Interviewer: A tryptophan sits in a loop near the end of our target, just ahead of a glycine-flanked cysteine. The target is a thioredoxin family protein from Planctomycetota, possibly one domain of it.

Target sequence: MRRITSLVACLGLAATAAVASTTTPAPTAAVEAASAPKAKIGEKAPAFKLKDLNGKEHSLSDFKGKTVVLEWFCPTCPFSGGKSGRSIHSTGQVKKLMANMKKADENAVYLLIDSSTAKMRMTPEQLIKKDKEVVKQLGITAPILIDTDTKVAAAYGARTTPHCYVIDGEGVLRYMGAFSDQAETNYVLKAVTAIKNGSTVSPTEQRPWGCGVKVKK

Starting minibinder, 69 residues: IIIKIIIFFIKFFKEFKETMKEYKKYQEEIKKNNGDDDDDYDDEEMMKEFMVAMIRQFKNKFKKFLKLL

Predicted structure:
């Protein structure tokens, strides 16, 4: 209980600091993913080219003209792909979101990004096997893309699983942060709906919650 | 009315205990794969992020509960 009280006070201060998107100065080729932090609201989202669980390659540019949702995913995290009453997948929250997204914008795309190779100390092949098991167990229908070297996580500044990004049809980042307020408000659905209606996205950022993401050095 | 508040807290603490159990299981899986030598991974920071998520969930559920009173 005393730890919880201290954490609340610290997190209150951290919440005010979380509005600042991390921007990395200085272009450098040697540590490009770590030095090119380009997930900034109103700018082009970082490019990626990743394979899904079946080896099919996906890039962000494949979805030009469509609203794209990215959700950072971990197959064992109790808030993400873990078999838990808190998991947005095992409780059906993502399925509900995807159905509501289809009603709001039938062309919107939902993708999961698994950057867990470093955290889990798994080869890409081991992670794919684990993800296939979880897909079957939870009935996940969205493609899972494997970020084997965690460079896409670094470029997006993904901090948690889940951590969500909504990218419009022109490749511009319109929302980043939490999946929901963990109650009635789904921030991803709000962003997708606003983009479809030509309205201003609000909020554009929310502090994410979930398990931490480990980025390879 | 007081009974309803007590039931709400009992339900929350049950959910909290189940979530802590799942989080502990998750941390054990991480340790098994990473070993003791992974200094870059801060278990304390992981616990902080987890506790923030739990506190936020509590606040949102409590707000909803108060509206139903």
């Amino acid at each position: 209980m005393r730890r919880i009280t201290s954490l609340v006070a610290c997190l209150g201060l951290a919440a005010t600091a979380a509005v600042a998107s991390t921007t990395t100065p200085a272009p450098t080729a040697a540590v490009e993913a770590a030095s090119a932090p380009k997930a900034k609201i109103g700018e082009k989202a970082p490019a990626f080219k990743l394979k899904d669980l079946n080896g099919k390659e996906h890039s962000l540019s494949d979805f030009k003209g469509k609203t794209v949702v990215l959700e950072w995913f971990c197959p064992t995290c109790p808030f993400s792909g873990g078999k838990s009453g808190r998991s947005i997948h095992s409780t059906g929250q993502v399925k509900k979101l995807m159905a509501n997204m289809k009603k709001a914008d039938e062309n919107a795309v939902y993708l999961l990004i698994d950057s867990s190779t470093a955290k889990m100390r798994m080869t890409p092949e081991q992670l794919i096997k684990k993800d296939k098991e979880v897909v079957k167990q939870l009935g996940i229908t969205a493609p899972i893309l494997i970020d084997t070297d965690t460079k896409v996580a670094a470029a997006y500044g993904a901090r948690t699983t889940p951590h969500c990004y909504v990218i419009d049809g022109e490749g511009v980042l319109r929302y980043m942060g939490a999946f929901s307020d963990q109650a009635e408000t789904n921030y991803v659905l709000k962003a997708v709906t606003a983009i479809k209606n030509g309205s201003t996205v609000s909020p554009t950022e929310q502090r994410p919650w979930g398990c931490g993401v480990k980025v390879k050095k | 009315i007081i009974i309803k508040i007590i039931i709400f807290f009992i339900k929350f603490f049950k959910e909290f205990k189940e979530t802590m159990k799942e989080y502990k299981k998750y941390q054990e899986e991480i340790k098994k794969n990473n070993g003791d030598d992974d200094d870059d991974y801060d278990d304390e920071e992981m616990m902080k992020e987890f506790m923030v998520a739990m506190i936020r969930q509590f606040k949102n559920k409590f707000k909803k509960f108060l509206k139903l009173l």

How does the binder meet it?

Designer: With two helices and their connecting loop. The first helix runs past target R86, P78 and K119, and the second past target F79 and that tryptophan, W209. Every structure and outcome here is a computed prediction, with nothing measured in a lab. Each mutant is built on the incumbent, the best design so far, and compared with it.

Interviewer: Take binder swaps E to D at position 15 and Y to Q at position 41. Is that a weaker or stronger partner?

Designer: Apparently neither, by prediction. In the first helix, D15 keeps the salt bridge to target R86 but loses the packing against it. In the loop, Q41 gives up tyrosine's contacts with target K119 and K214, which seem dispensable. The starting design stays.

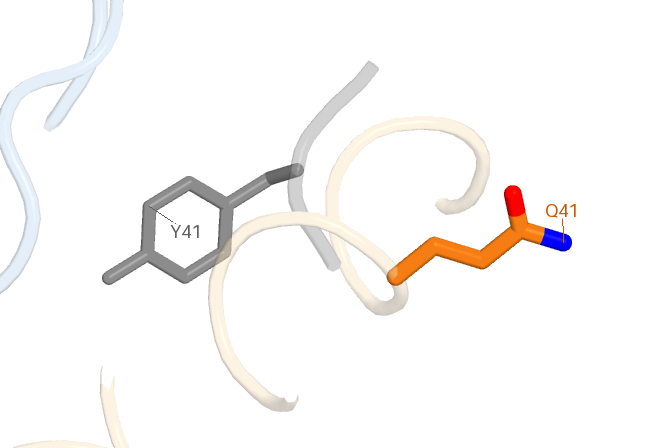
Y to Q at position 41, with no target residue near enough to draw; close-ups show old side chains gray, new ones orange and target residues blue. These views use one predicted model apiece and draw its polar contacts as dashes; the discussion ignores those that don't recur across predictions.

Interviewer: Rate M to Y at position 46 as positive, negative or null for affinity.

Designer: Null, the prediction says. This second-helix residue trades packing on target K119 for packing on target G212, and the pose shifts. The larger ring finds room without earning its place.

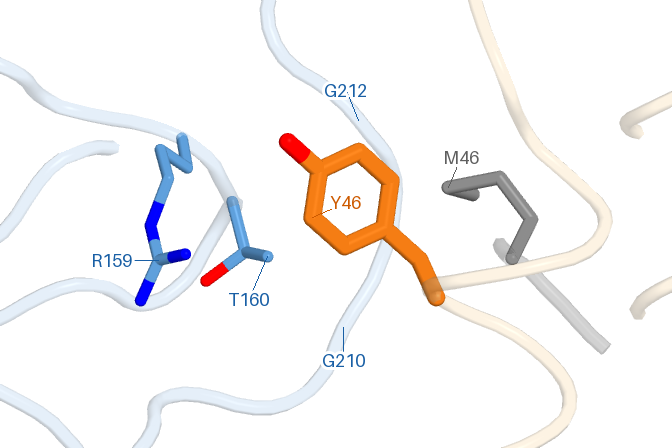
M to Y at position 46, with target R159, T160, G210 and G212.

Interviewer: Should I prioritize R to L at position 56?

Designer: Yes, predicted binding rises. The arginine, in the second helix, hydrogen-bonds to the backbone of target R207, whereas leucine packs against target W209. A nonpolar side chain plausibly suits the tryptophan, and it removes a positive charge near a target arginine. This mutant becomes the incumbent.

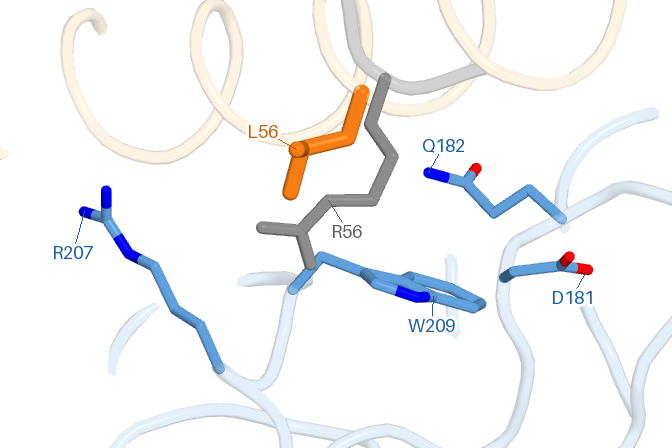
R to L at position 56, with target D181, Q182, R207 and W209.

Interviewer: Does E to V at position 49 improve binding?

Designer: No, it's predicted to be roughly neutral. E49, also in the second helix, starts out salt-bridged to target R159 and R207, but in the incumbent it only grazes target R159, T160 and G210. Valine rests on target G212, while other contacts come and go. We keep the glutamate.

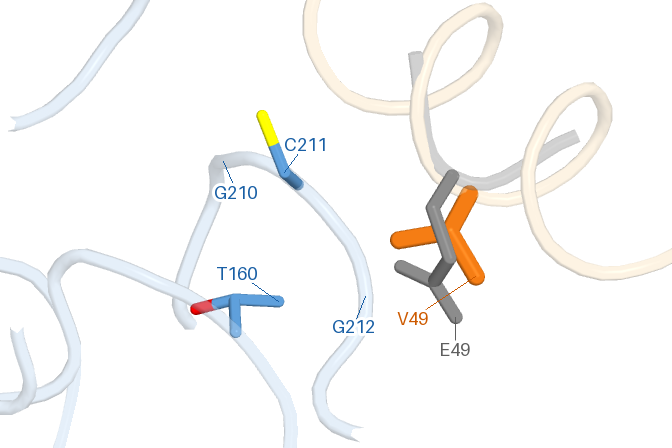
E to V at position 49, with target T160, G210, C211 and G212.

Interviewer: Does the mutant with Y to G at position 41 lose affinity?

Designer: No, predicted affinity is preserved, and the incumbent stands. Glycine abandons the packing on target K119 and K214, as glutamine does. Since even removing the side chain is tolerated, this loop tyrosine probably contributes little.

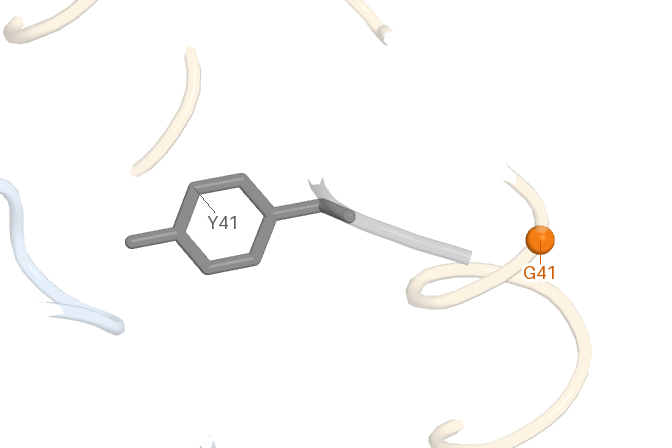
Y to G at position 41, with no target residue near enough to draw.

Interviewer: For N to F at position 33 with V to Y at position 52, which way does binding move?

Designer: Neither way, as modelled. Late in the first helix, F33 replaces a hydrogen bond to the target's M120 backbone with packing on target R121 and M122. In the second, Y52 keeps valine's contact with target R207 and adds W209. The extra aromatic surface brings no net gain, so neither swap is kept.

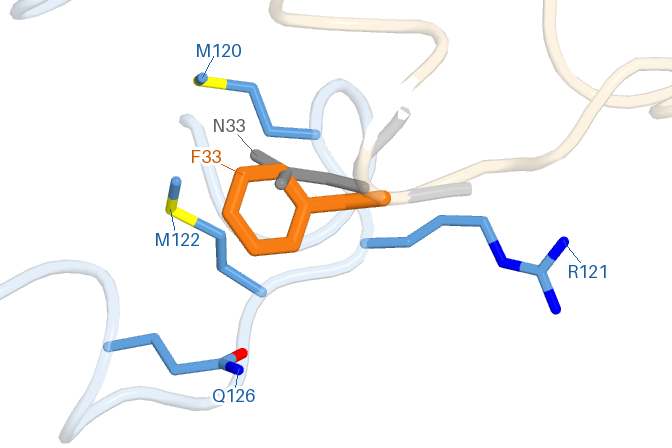
N to F at position 33, with target M120, R121, M122 and Q126.

Interviewer: With E to Q at position 49 and Q to G at position 57, is the binder a weaker or stronger partner?

Designer: Much stronger, it appears from the prediction, and both swaps carry forward. Q49 hydrogen-bonds to the backbone of target G212, where glutamate made only glancing contacts nearby. An amide can donate to a backbone carbonyl, which a carboxylate cannot. G57 gives up glutamine's hydrogen bond to target R86 and its packing on R86 and Q182, while binder M54 gains contact with R86. Less bulk may let the second helix settle, but I can't divide the credit.

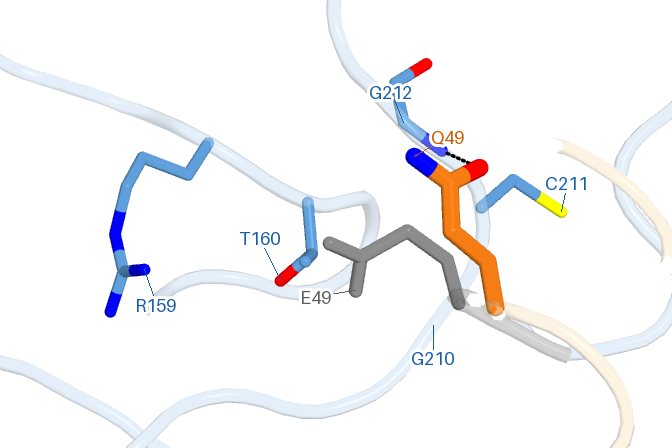
E to Q at position 49, with target R159, T160, G210, C211 and G212.

Interviewer: How do you rate Y to I at position 26 for affinity?

Designer: Strongly negative, by prediction. From the first helix, Y26 lies against target T76, C77, P78, K119 and C211, and hydrogen-bonds to K119. With isoleucine, no reliable bound arrangement emerges. A short, branched side chain presumably can't cover that patch, and it has no hydroxyl. The tyrosine stays.

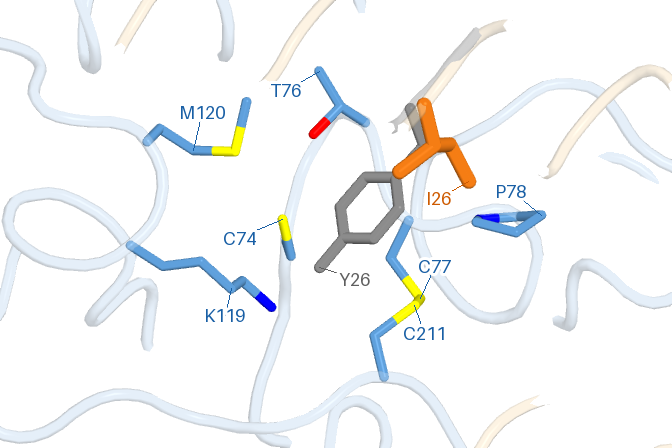
Y to I at position 26, laid onto the earlier pose, with target T76, C77, P78, K119 and C211.

Interviewer: Is G to S at position 57 worth prioritizing?

Designer: Not particularly; predicted binding is unchanged. Glycine only brushes target R86 and Q182, while serine hydrogen-bonds to the first and packs on the second. Glycine remains, though a small side chain evidently fits too.

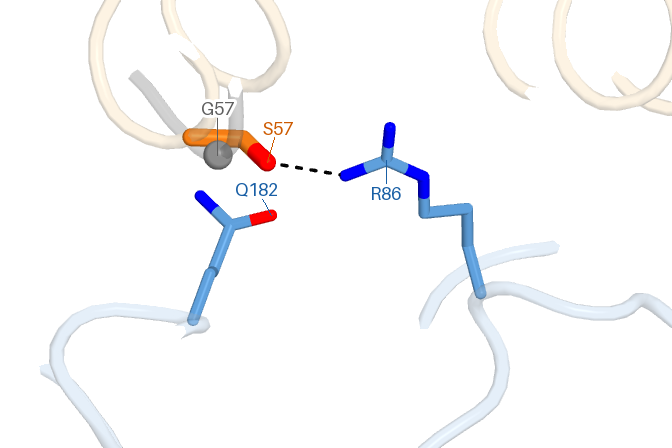
G to S at position 57, with target R86 and Q182.

Interviewer: Take Y to E at position 23, F to L at position 50, A to P at position 53 and F to I at position 58. Does binding improve?

Designer: No, it's predicted to be far worse, with no dependable pose, so all are dropped. In the incumbent, Y23 packs on target P78, F50 and A53 pack on target F79, and F58 skims target R86. A53 also makes a backbone hydrogen bond to target Q182. Proline could distort the second helix, and losing aromatic rings could weaken the packing, but no single swap can be blamed.

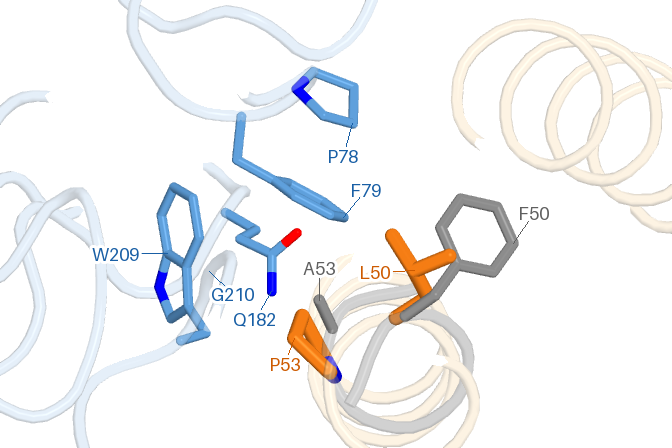
A to P at position 53 and F to L at position 50, with target P78, F79, Q182, W209 and G210.

Interviewer: Does A to L at position 53, alone, cost affinity?

Designer: Yes, a great deal of predicted affinity is lost. Leucine keeps contact with target F79 and reaches W209 and G210, but the backbone hydrogen bond to target Q182 disappears. So do binder Q49's bond to target G212 and binder L56's packing on W209. I infer that leucine is too bulky here and wedges the helix away. The incumbent holds.

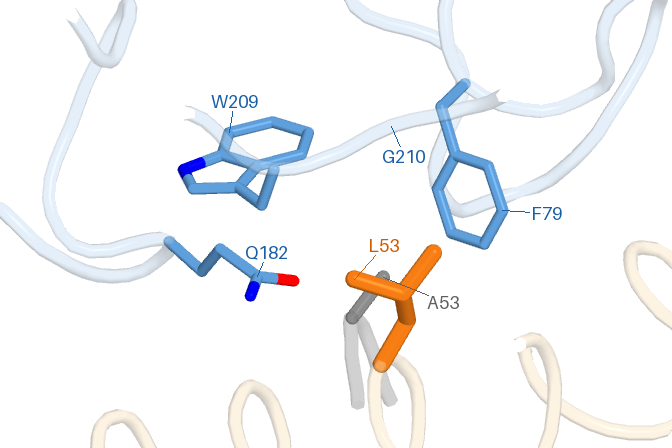
A to L at position 53, with target F79, Q182, W209 and G210.

Interviewer: Give the direction for A to S at position 53 with N to R at position 60.

Designer: Sharply downward in the prediction, so neither is kept. Serine touches target W209 but loses alanine's contacts with F79 and Q182. Farther along the helix, R60 still packs on target D181 but lacks asparagine's hydrogen bond to its backbone. The pose shifts, and binder Q49 and L56 lose the same contacts as in the previous mutant. Either swap could be responsible.

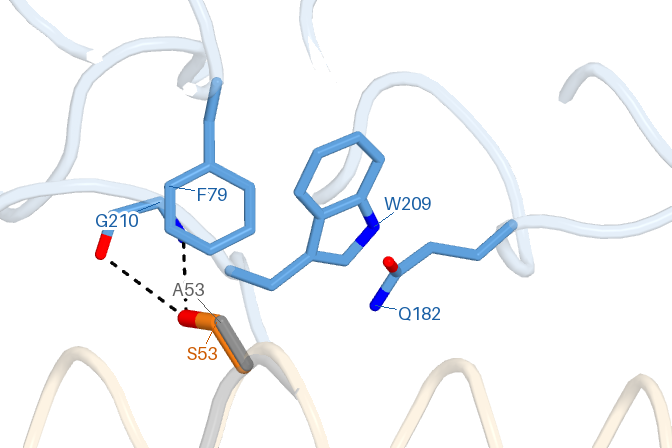
A to S at position 53, with target F79, Q182, W209 and G210.

Interviewer: Does E to Q at position 15 make a weaker or stronger partner?

Designer: Neither, the prediction suggests. Glutamine replaces the salt bridge to target R86 with hydrogen bonds to R86 and the target's G85 backbone. The charge seems unnecessary when a polar contact takes over. The incumbent is unchanged.

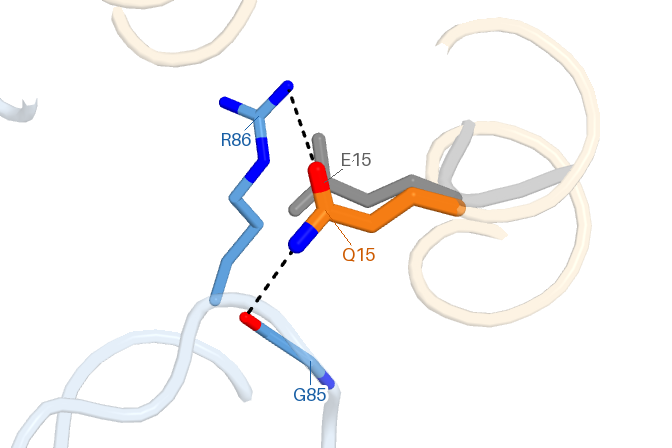
E to Q at position 15, with target G85 and R86.

Interviewer: Is A to T at position 53 positive, negative or null for affinity?

Designer: Positive, by prediction, and it gives us a new incumbent. Threonine keeps alanine's contacts with target F79 and Q182, packs on W209 and hydrogen-bonds to the G210 backbone. Binder Q49 moves its bond from target G212 to G210, and binder L56 leaves W209. Threonine seems compact enough to fit where leucine doesn't, with a hydroxyl for bonding and a methyl for packing that serine lacks.

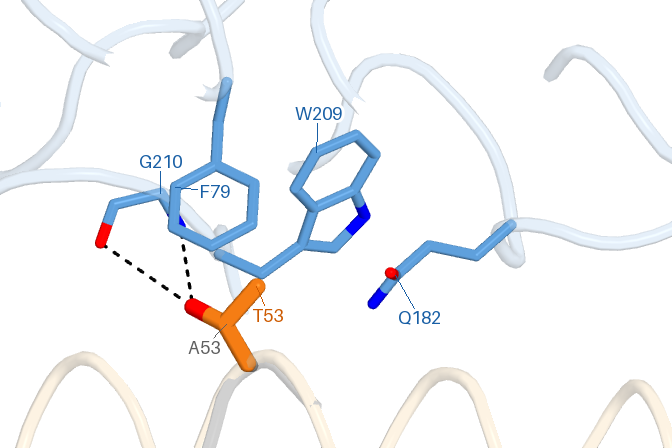
A to T at position 53, with target F79, Q182, W209 and G210.

Interviewer: Should I prioritize Y to F at position 23 with K to R at position 67?

Designer: There's no particular reason; computed binding holds level. F23 stays on target P78 but loses tyrosine's contact with F79. At the end of the second helix, R67 forms a salt bridge with target E184, which lysine hardly reaches. The effects may be small or may cancel, and neither swap carries forward.

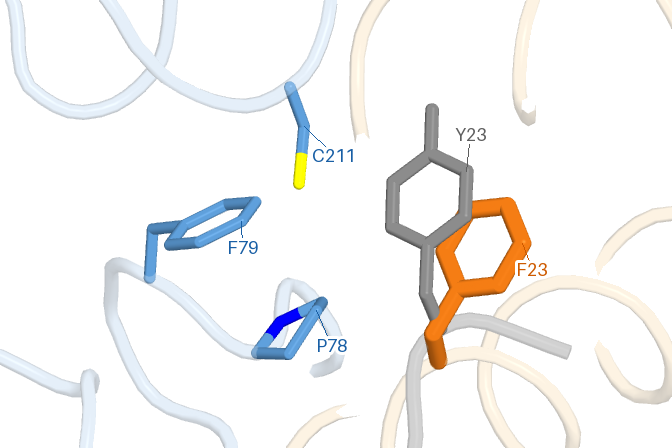
Y to F at position 23, with target P78, F79 and C211.

Interviewer: Do N to H at position 34 and K to L at position 64 improve binding?

Designer: No, the pair is predicted to be about neutral. At the end of the first helix, histidine exchanges a backbone hydrogen bond to target R121 for packing on it and a bond to the target's K119 backbone. L64 packs on target E184, as lysine does. The incumbent stays.

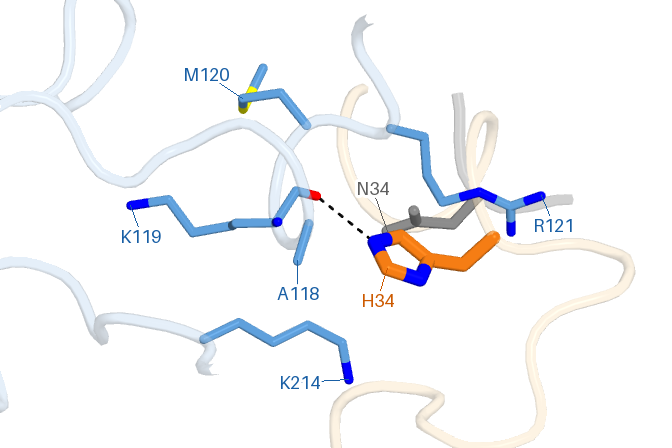
N to H at position 34, with target K119, M120, R121 and K214.

Interviewer: Combine E to S at position 15, N to H at position 34, K to Q at position 61 and K to L at position 64. Is affinity lost?

Designer: No, predicted affinity rises, and all four are kept. H34 and L64 make the same contacts as in the previous mutant. S15 hydrogen-bonds to target R86 in place of the salt bridge. K61 packs on target A183 but holds a positive charge near R86, whereas Q61 is neutral and hydrogen-bonds to the target's Q182 backbone. Relief of repulsion is a plausible reason. The previous result points toward positions 15 and 61, but it can't separate them or exclude help from the other pair.

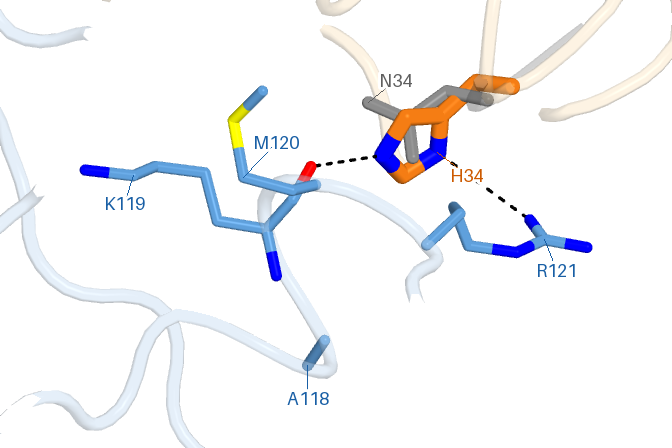
N to H at position 34, with target A118, K119, M120 and R121.

Interviewer: Which design is best overall?

Designer: That last mutant, predicted to bind far better than the start, with a confidently modelled interface.

Final sequence: IIIKIIIFFIKFFKSFKETMKEYKKYQEEIKKNHGDDDDDYDDEEMMKQFMVTMILGFKNQFKLFLKLL

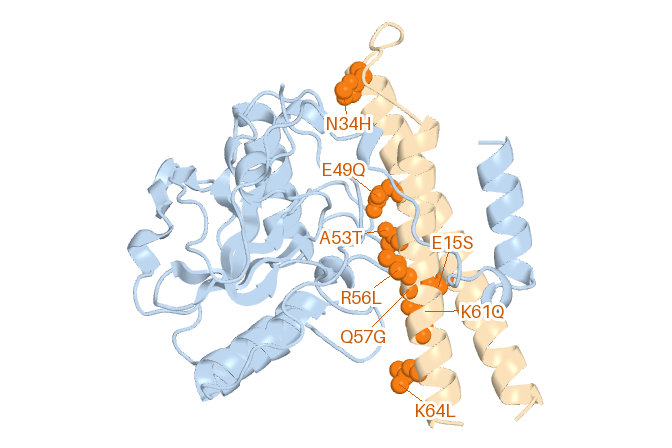
The final complex, with the target pale blue, the binder pale orange and side chains that differ from the start as orange spheres.

Interviewer: So what does this target want from a binder?

Designer: The predictions favor tyrosine at binder position 26, spanning the patch from target T76 to P78 across to K119 and C211. At 53 they favor compact threonine, between target F79 and W209 and bonded to G210. Aromatic Y23 and F50 cover target P78 and F79, though neither is tested alone.

Along the second helix, they favor leucine over arginine at 56, although its W209 contact doesn't persist. Within combinations, they favor neutral amides at 49 and 61 that reach target backbone, and a small residue at 57. Position 15 needs no charge, as a polar partner for target R86 appears sufficient, and position 41 is forgiving.

They argue against isoleucine at 26 and leucine-sized bulk at 53. Proline or serine at 53, arginine at 60 and a positive charge near target R86 are suspect, though never isolated. Extra aromatic bulk at 33, 46 and 52 brings new contacts but no predicted gain.